A nanobody against a UPF0158 family protein

A methionine at the end of a helix offers a greasy patch amid the many charged side chains of this site on the UPF0158 family protein from Flavisolibacter nicotianae. Every structure and outcome here is a computed prediction, untested in the laboratory.

Target sequence: MTQIPQETVQEIADHLGMGFRVFLHRETWELVTYPNEDKSASFEPSMWKKEIKAVRKERDKYHEIEGMEPHDSFRIMEDFIATVNDLPLKDRLLRAIEQKKFFAHFKGHIDHSSVYRERWFQFRDQKMMVWVQEQLGRLA

Starting nanobody: EVQLVESGGGLVQTGDSLRLSCAASGSDSDFYDGAWFRQAPGKQRELVARVIDPDLTSYADFAKVRFTISRDTAKQTVYLQMSSLRPEDTAVYYCAVDVWDIGYWGQGTQVTVSS

This is the structural model for those sequences.
Amino acid sequence: MTQIPQETVQEIADHLGMGFRVFLHRETWELVTYPNEDKSASFEPSMWKKEIKAVRKERDKYHEIEGMEPHDSFRIMEDFIATVNDLPLKDRLLRAIEQKKFFAHFKGHIDHSSVYRERWFQFRDQKMMVWVQEQLGRLA
Amino acid sequence: EVQLVESGGGLVQTGDSLRLSCAASGSDSDFYDGAWFRQAPGKQRELVARVIDPDLTSYADFAKVRFTISRDTAKQTVYLQMSSLRPEDTAVYYCAVDVWDIGYWGQGTQVTVSS
């Protein structure tokens, strides 16, 4: 396994969680990041010109660490619901993910739960960290 | 449809404190992830801090001790409290939020720390 510092793993995960593309330099482990145009309503390439050019100039020296796709995010919601022991809440969450705008409905029920709200965010964060670490392991 | 306005920047001296504000406006401004980035002259933009929800925050190493990110859900505002400012903190600070898997960005506010 590649021994990339945990602070770098956390930095990658934070950027992916904010909808960024993340490029890891093969030799220095420095990061170059800029918004994913598919995940940004106000993406202006001119604001990120230096970052885009830095990667483009030496593209072969960077590995892109991929963010999650919508189906990955949905699977994480399903996995979380499977851990819920509060049956009325579990039922509401299951119904929420079958609706249009399912993430908003899911979050609405989570936000009104006390103990499960914190558990959901910790679960999501842990899944993102594993997602990043698995990709970094494949670079070794 | 969501607009972000940063404020609170300015010229300060080494050791001073500043509080940056980022107000979200528009429909459905119930965001979940907020963040502050900064870009110093000649450098690429870097993440300073991220708040996923009131009790789940993350910081860049340079910010862990001196900066605090927070949010006011009622005002849909993200704050960055900066303490013990140093000349190397001089940068344009940018706010970002994530609303239902779509990111939005502010125009930036200048912070200049003189020695």
């Amino acid at each position: 396994m590649t021994q990339i510092p945990q602070e770098t793993v956390q930095e990658i995960a934070d950027h992916l969680g904010m909808g960024f593309r993340v490029f890891l330099h093969r030799e220095t482990w420095e990061l170059v990041t800029y918004p994913n145009e598919d995940k940004s309503a106000s993406f202006e390439p001119s604001m990120w010109k230096k970052e885009i050019k830095a990667v483009r100039k030496e593209r072969d020296k960077y590995h892109e660490i991929e963010g999650m796709e919508p189906h990955d995010s949905f699977r994480i919601m399903e996995d979380f619901i499977a851990t819920v022991n509060d049956l009325p809440l579990k039922d509401r969450l299951l119904r929420a993910i079958e609706q249009k705008k399912f993430f908003a409905h899911f979050k609405g029920h989570i936000d009104h739960s006390s103990v499960y709200r914190e558990r959901w965010f910790q679960f999501r964060d842990q899944k993102m960290m594993v997602w990043v670490q698995e990709q970094l392991g494949r670079l070794a | 449809e969501v607009q972000l306005v940063e404020s609170g920047g300015g010229l300060v001296q080494t050791g001073d404190s500043l509080r940056l504000s980022c107000a979200a406006s528009g429909s459905d401004s119930d965001f979940y992830d907020g963040a502050w980035f900064r870009q110093a002259p000649g450098k690429q933009r870097e993440l300073v801090a991220r708040v996923i929800d009131p009790d789940l925050t993350s910081y860049a190493d340079f910010a862990k001790v001196r900066f605090t990110i927070s949010r006011d859900t009622a005002k849909q505002t993200v704050y960055l409290q900066m303490s013990s400012l140093r000349p190397e903190d001089t940068a344009v600070y940018y706010c970002a939020v994530d609303v239902w898997d779509i990111g939005y960005w502010g125009q930036g506010t200048q912070v200049t720390v003189s020695s």

Numbering runs sequentially along each chain, following no antibody scheme. Every edit is to the nanobody, and each step is compared with the incumbent, the best design so far.

Problem: What does Ile52→Ser in CDR2 do?

Solution: Predicted binding is essentially unchanged, so isoleucine stays. It rests against the target's Phe121, whereas serine only grazes Phe121, Arg124 and Asp125. The binder's Arg50 gains a salt bridge to Asp125, which may offset the lost packing.

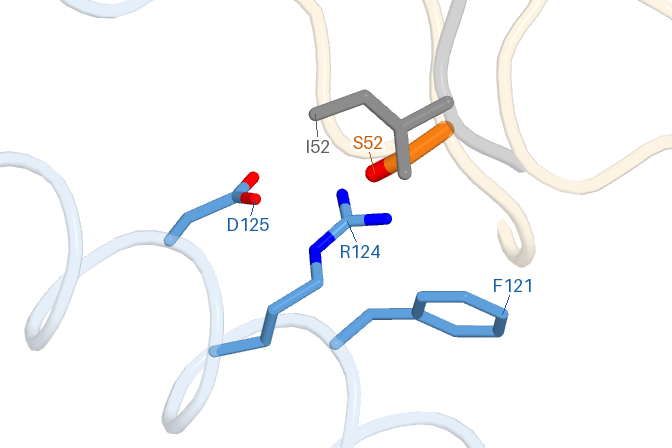
Ile52→Ser beside Phe121, Arg124 and Asp125, with the old side chain gray, the new one orange and target residues blue. In every panel, a dashed line is a polar contact in that particular model; the text goes by what most predictions agree on, which may be fewer bonds.

Problem: How do Pro54→Glu and Ser58→Leu in CDR2 fare with Asp101→Ser in CDR3?

Solution: Computed binding goes down sharply, and all three are dropped. The nanobody can no longer be placed reliably. Pro54 and Asp101 had little contact, while Ser58 hydrogen-bonded to the target's Asp14. Leucine cannot make that bond, but no edit can be blamed individually.

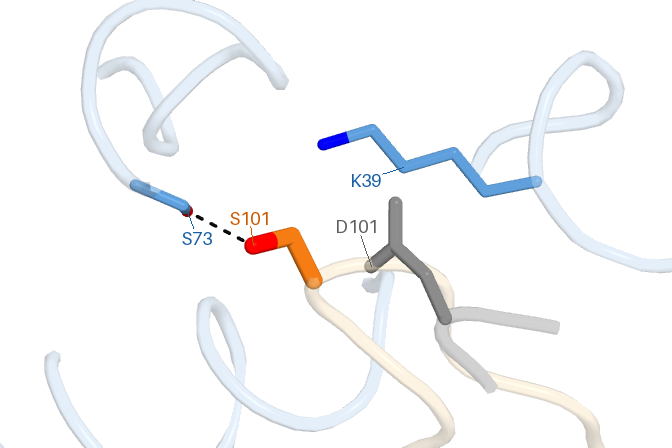
Asp101→Ser with the target's Lys39 and Ser73.

Problem: What follows from Asp30→Tyr in CDR1?

Solution: The design is expected to be a weaker binder, and aspartate stays. Tyrosine removes a negative charge near the target's Asp111 and hydrogen-bonds to its Arg117, while the binder's Leu56 loses Phe121. The aspartate's charge may be useful beside the target's Lys107 and Arg117.

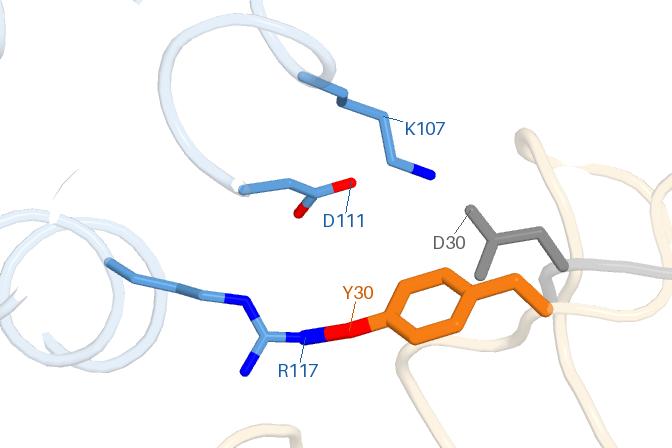
Asp30→Tyr with the target's Lys107, Asp111 and Arg117.

Problem: What happens when Asp33→Asn in CDR1 joins Arg50→Gly and Asp53→Glu in CDR2?

Solution: Predicted binding is greatly reduced, and the set is discarded. No dependable binding arrangement emerges. The original residues form salt bridges to the target's Arg124, Asp14 and Arg117 respectively, and the first two also touch its Met18. Removing two of those charges together plausibly undermines the interface.

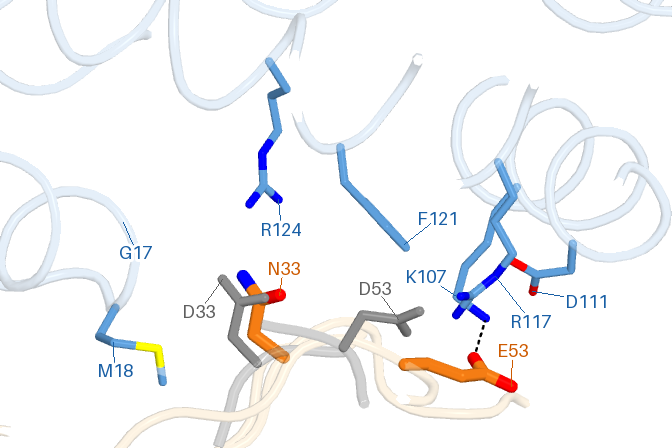
Asp53→Glu and Asp33→Asn with target residues including Met18, Arg117, Phe121 and Arg124.

Problem: Does Leu56→Met in CDR2 matter?

Solution: Computed binding holds about level, and leucine remains. Contact shifts from the target's Phe121 to Gln122 and Asp125 on the same helix, apparently an even trade between similar hydrophobic side chains.

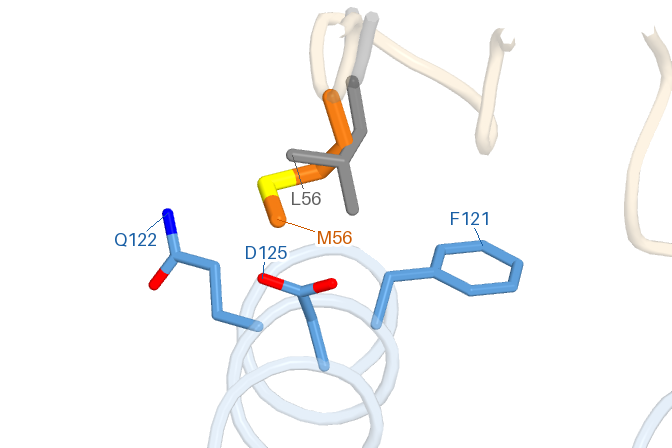
Leu56→Met with the target's Phe121, Gln122 and Asp125.

Problem: What comes of Gly103→Val in CDR3?

Solution: The nanobody is predicted to bind much more tightly and becomes the incumbent. Valine keeps glycine's backbone hydrogen bonds to the target's Lys39 and Ala41 and adds contact with Met18, although the binder's Trp105 loses the target's Trp48. A compact, branched side chain probably covers the greasy methionine while steadying the loop.

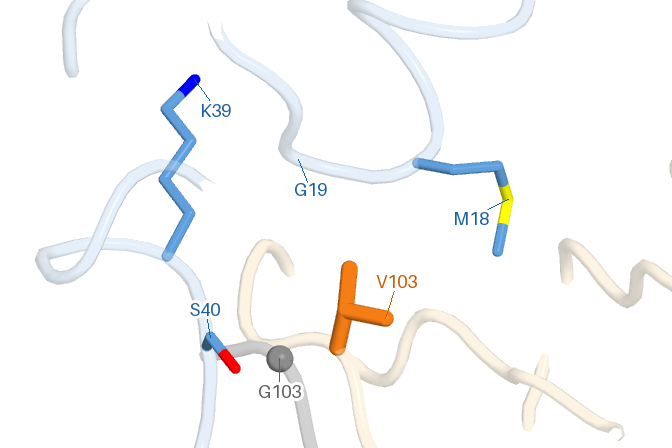
Gly103→Val with the target's Met18, Gly19, Lys39 and Ser40.

Problem: With Val103 in place, what does the charge reversal Asp101→Lys do?

Solution: Predicted binding is about the same, so the edit is left behind. Aspartate only brushes the target's Lys39 and Ser73, while lysine lies against Ser73 and hydrogen-bonds to it. Elsewhere, two contacts form and two disappear. Charge here seems to matter little.

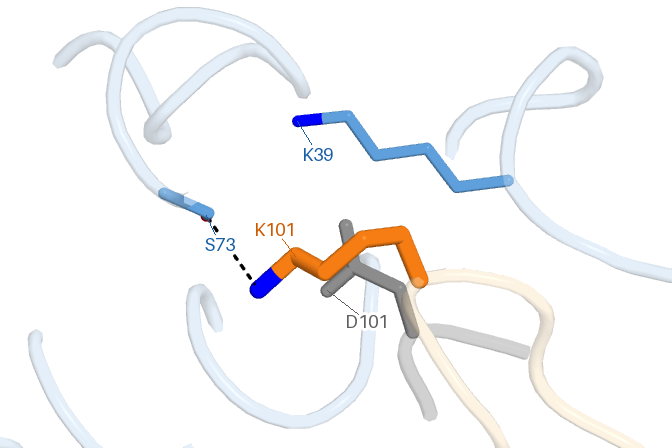
Asp101→Lys with the target's Lys39 and Ser73.

Problem: How do Asp53→Gly and Pro54→Asp in CDR2 combine with Asp98→Asn in CDR3?

Solution: Predicted binding is improved, and all three enter the incumbent. Gly53 gives up the salt bridge to the target's Arg117 and most contact with Phe121. Asp54 takes over that bridge, where proline had touched the target's Glu118, and the binder's Asp30 also pairs with Arg117. Asn98 hydrogen-bonds to the backbone of the target's Gly17, which aspartate scarcely reached; an amide can donate such a bond, unlike a carboxylate. The binder's Ile52 and Ser58 lose contact with Phe121 and Gln10 respectively. The credit belongs to the set.

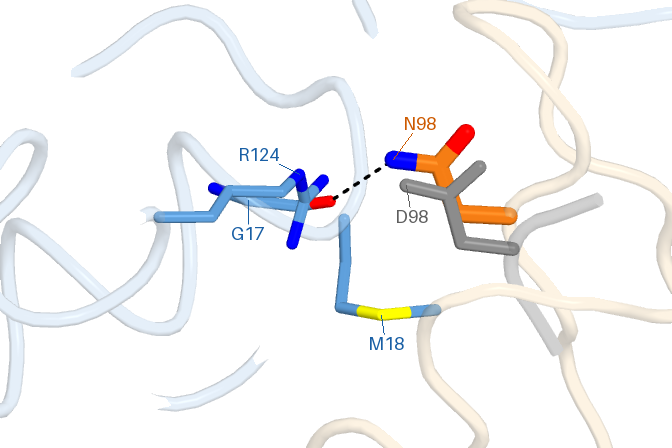
Asp98→Asn with the target's Gly17, Met18 and Arg124.

Problem: What is the effect of Ser58→Thr?

Solution: Computed binding hardly moves, and serine is retained. Threonine preserves the hydrogen bond to the target's Asp14 and adds contact with Gln10, while the binder's Trp100 reaches the target's Ser73 and Met77. Either small hydroxyl side chain appears to serve.

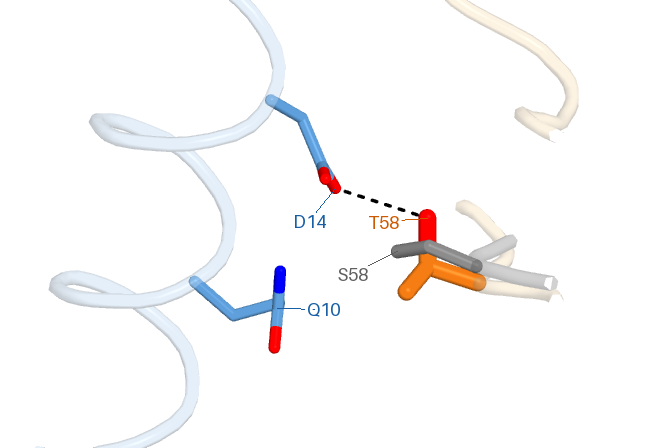
Ser58→Thr with the target's Gln10 and Asp14.

Problem: Where does Leu56→Phe lead?

Solution: The design is predicted to bind more weakly, so leucine stays. In this incumbent it leans on the target's Asp125, whereas phenylalanine meets Glu118 and Gln122. A rigid ring may suit this polar surface less well than leucine or methionine.

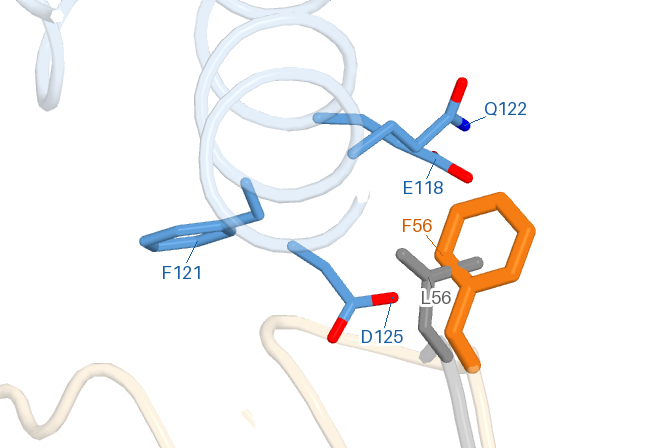
Leu56→Phe with the target's Glu118, Phe121, Gln122 and Asp125.

Problem: What do Ala35→Pro in CDR1, Arg50→Val in CDR2 and Tyr104→His in CDR3 do together?

Solution: Computed binding goes down steeply, and none is kept. Pro35 still touches the target's Met18, and His104 its Ala41. Val50, however, loses arginine's salt bridge to Asp14 and its contact with Met18, and the binder's Asp30 parts from Arg117. Losing Arg50 is a plausible cause, though proline could also strain the fold.

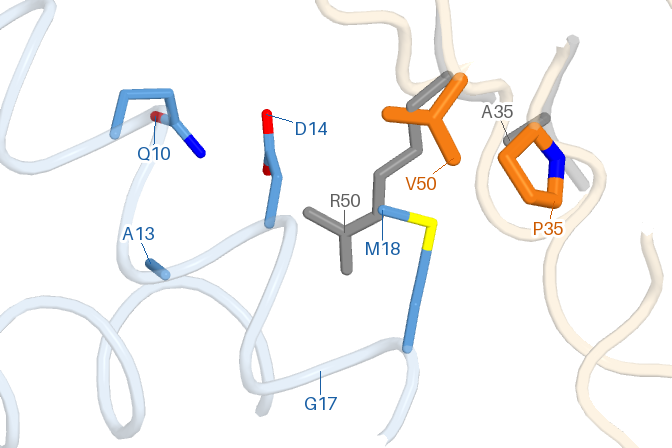
Arg50→Val and Ala35→Pro with target residues including Asp14, Gly17 and Met18.

Problem: How do Ile52→His and Leu56→Ala in CDR2 fare alongside Ile102→Asn in CDR3?

Solution: A much weaker binder is expected, and the incumbent stands. His52 adds a hydrogen bond to the target's Asp125, but Ala56 has no lasting contact, and Asn102 largely surrenders isoleucine's packing against Lys39 and Ala41. Both salt bridges to Arg117 vanish too. These losses probably outweigh the scattered new contacts, but the edits cannot be separated.

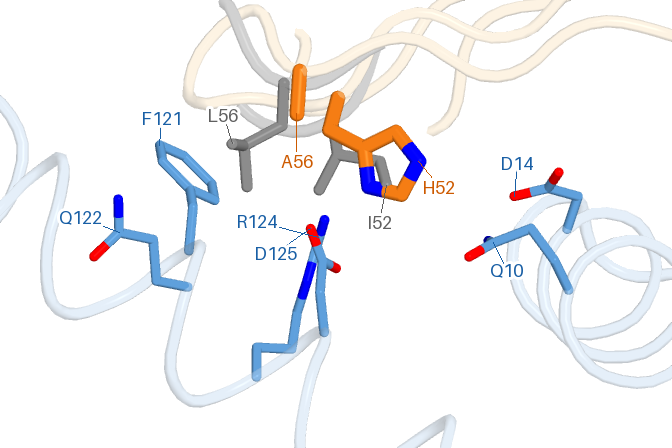
Ile52→His and Leu56→Ala with target residues including Phe121, Gln122, Arg124 and Asp125.

Problem: What results from Trp100→Arg in CDR3?

Solution: Predicted binding is roughly unchanged, and tryptophan remains. Its ring lies against the target's Phe103, whereas arginine finds no steady partner. The binder's Asp101 gains a salt bridge to the target's Arg124, perhaps compensating.

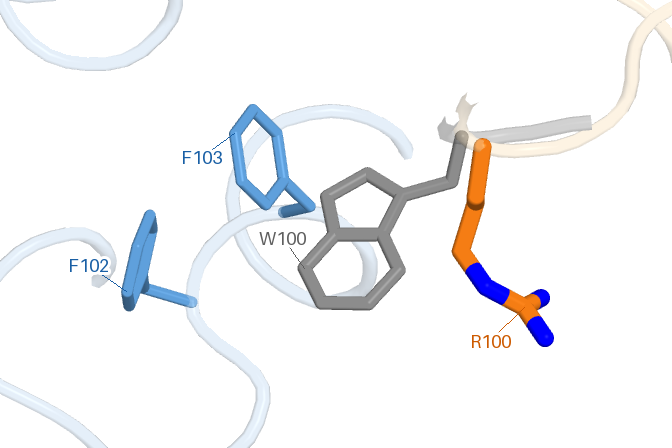
Trp100→Arg with the target's Phe102 and Phe103.

Problem: What about Asp101→Leu?

Solution: Computed binding stays much as it was, so aspartate is kept. Leucine reaches the target's Pro70, and the binder's Trp100 picks up Ser73 and Met77. With acidic, basic and hydrophobic residues faring alike, this position appears tolerant.

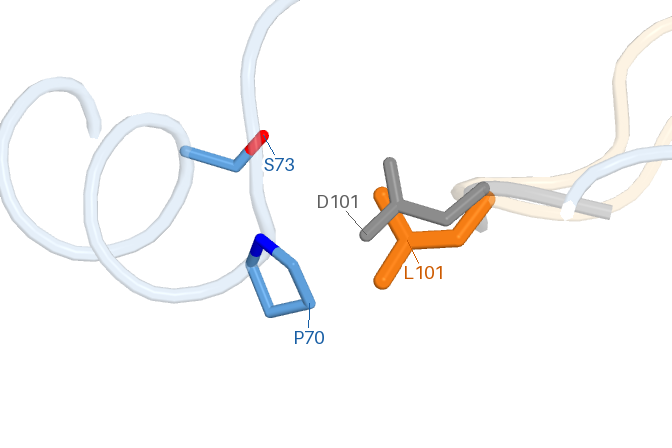
Asp101→Leu with the target's Pro70 and Ser73.

Problem: What does Val103→Tyr bring?

Solution: Predicted binding is reduced by a large margin, and valine stays. Tyrosine keeps the backbone bonds, touches the target's Gly17, Met18, Gly19 and Lys39, and hydrogen-bonds to the Gly17 backbone. Farther off, the binder's Asp30 loses its bridge to Arg117. The local contacts do not explain the drop; the bulky ring may displace the nanobody.

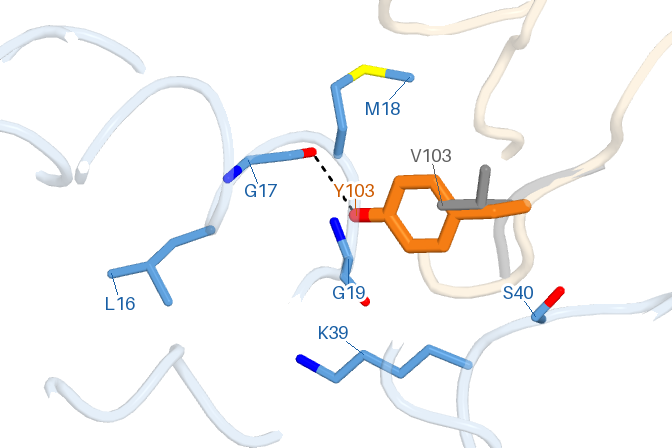
Val103→Tyr with target residues including Gly17, Met18, Gly19 and Lys39.

The best design carries Asp53→Gly, Pro54→Asp, Asp98→Asn and Gly103→Val. It is expected to be a much stronger binder than the start, and its interface is modelled with confidence.

Final nanobody: EVQLVESGGGLVQTGDSLRLSCAASGSDSDFYDGAWFRQAPGKQRELVARVIGDDLTSYADFAKVRFTISRDTAKQTVYLQMSSLRPEDTAVYYCAVNVWDIVYWGQGTQVTVSS

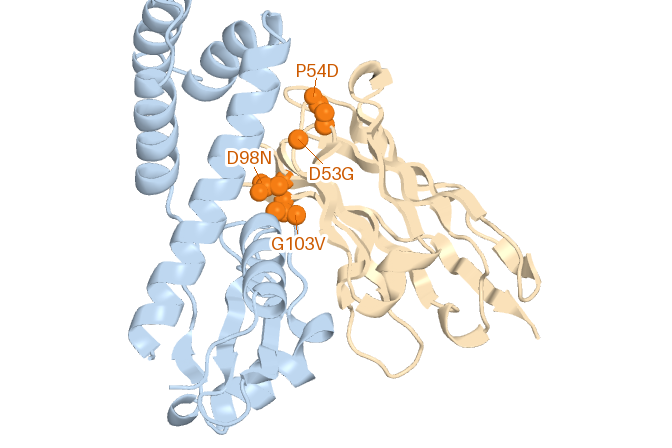
The whole final complex, with the target pale blue, the binder pale orange and side chains that differ from the start as orange spheres.

For this target, the predictions favor a compact hydrophobic side chain at binder position 103, touching Met18 while its backbone pairs with the target's Lys39 and Ala41. Valine is the clearest single gain over both glycine and tyrosine.

They also favor complementary charges: binder Asp30 and Asp54 facing Arg117, Asp33 facing Arg124, and Arg50 facing Asp14. A small hydroxyl at binder position 58 bonds to Asp14, Asn98 to the Gly17 backbone, and Ile102 supplies packing. Apart from Asp30 and the serine-to-threonine swap, these preferences rest on combined edits. The unedited framework residues Phe37 and Trp105 cover the target's Phe20.

Binder positions 52, 100 and 101 tolerate the single edits tried, and 56 accepts leucine or methionine. The predictions argue against the aromatic rings tried at 30, 56 and 103, and against combinations that strip away salt bridges, even when new contacts appear.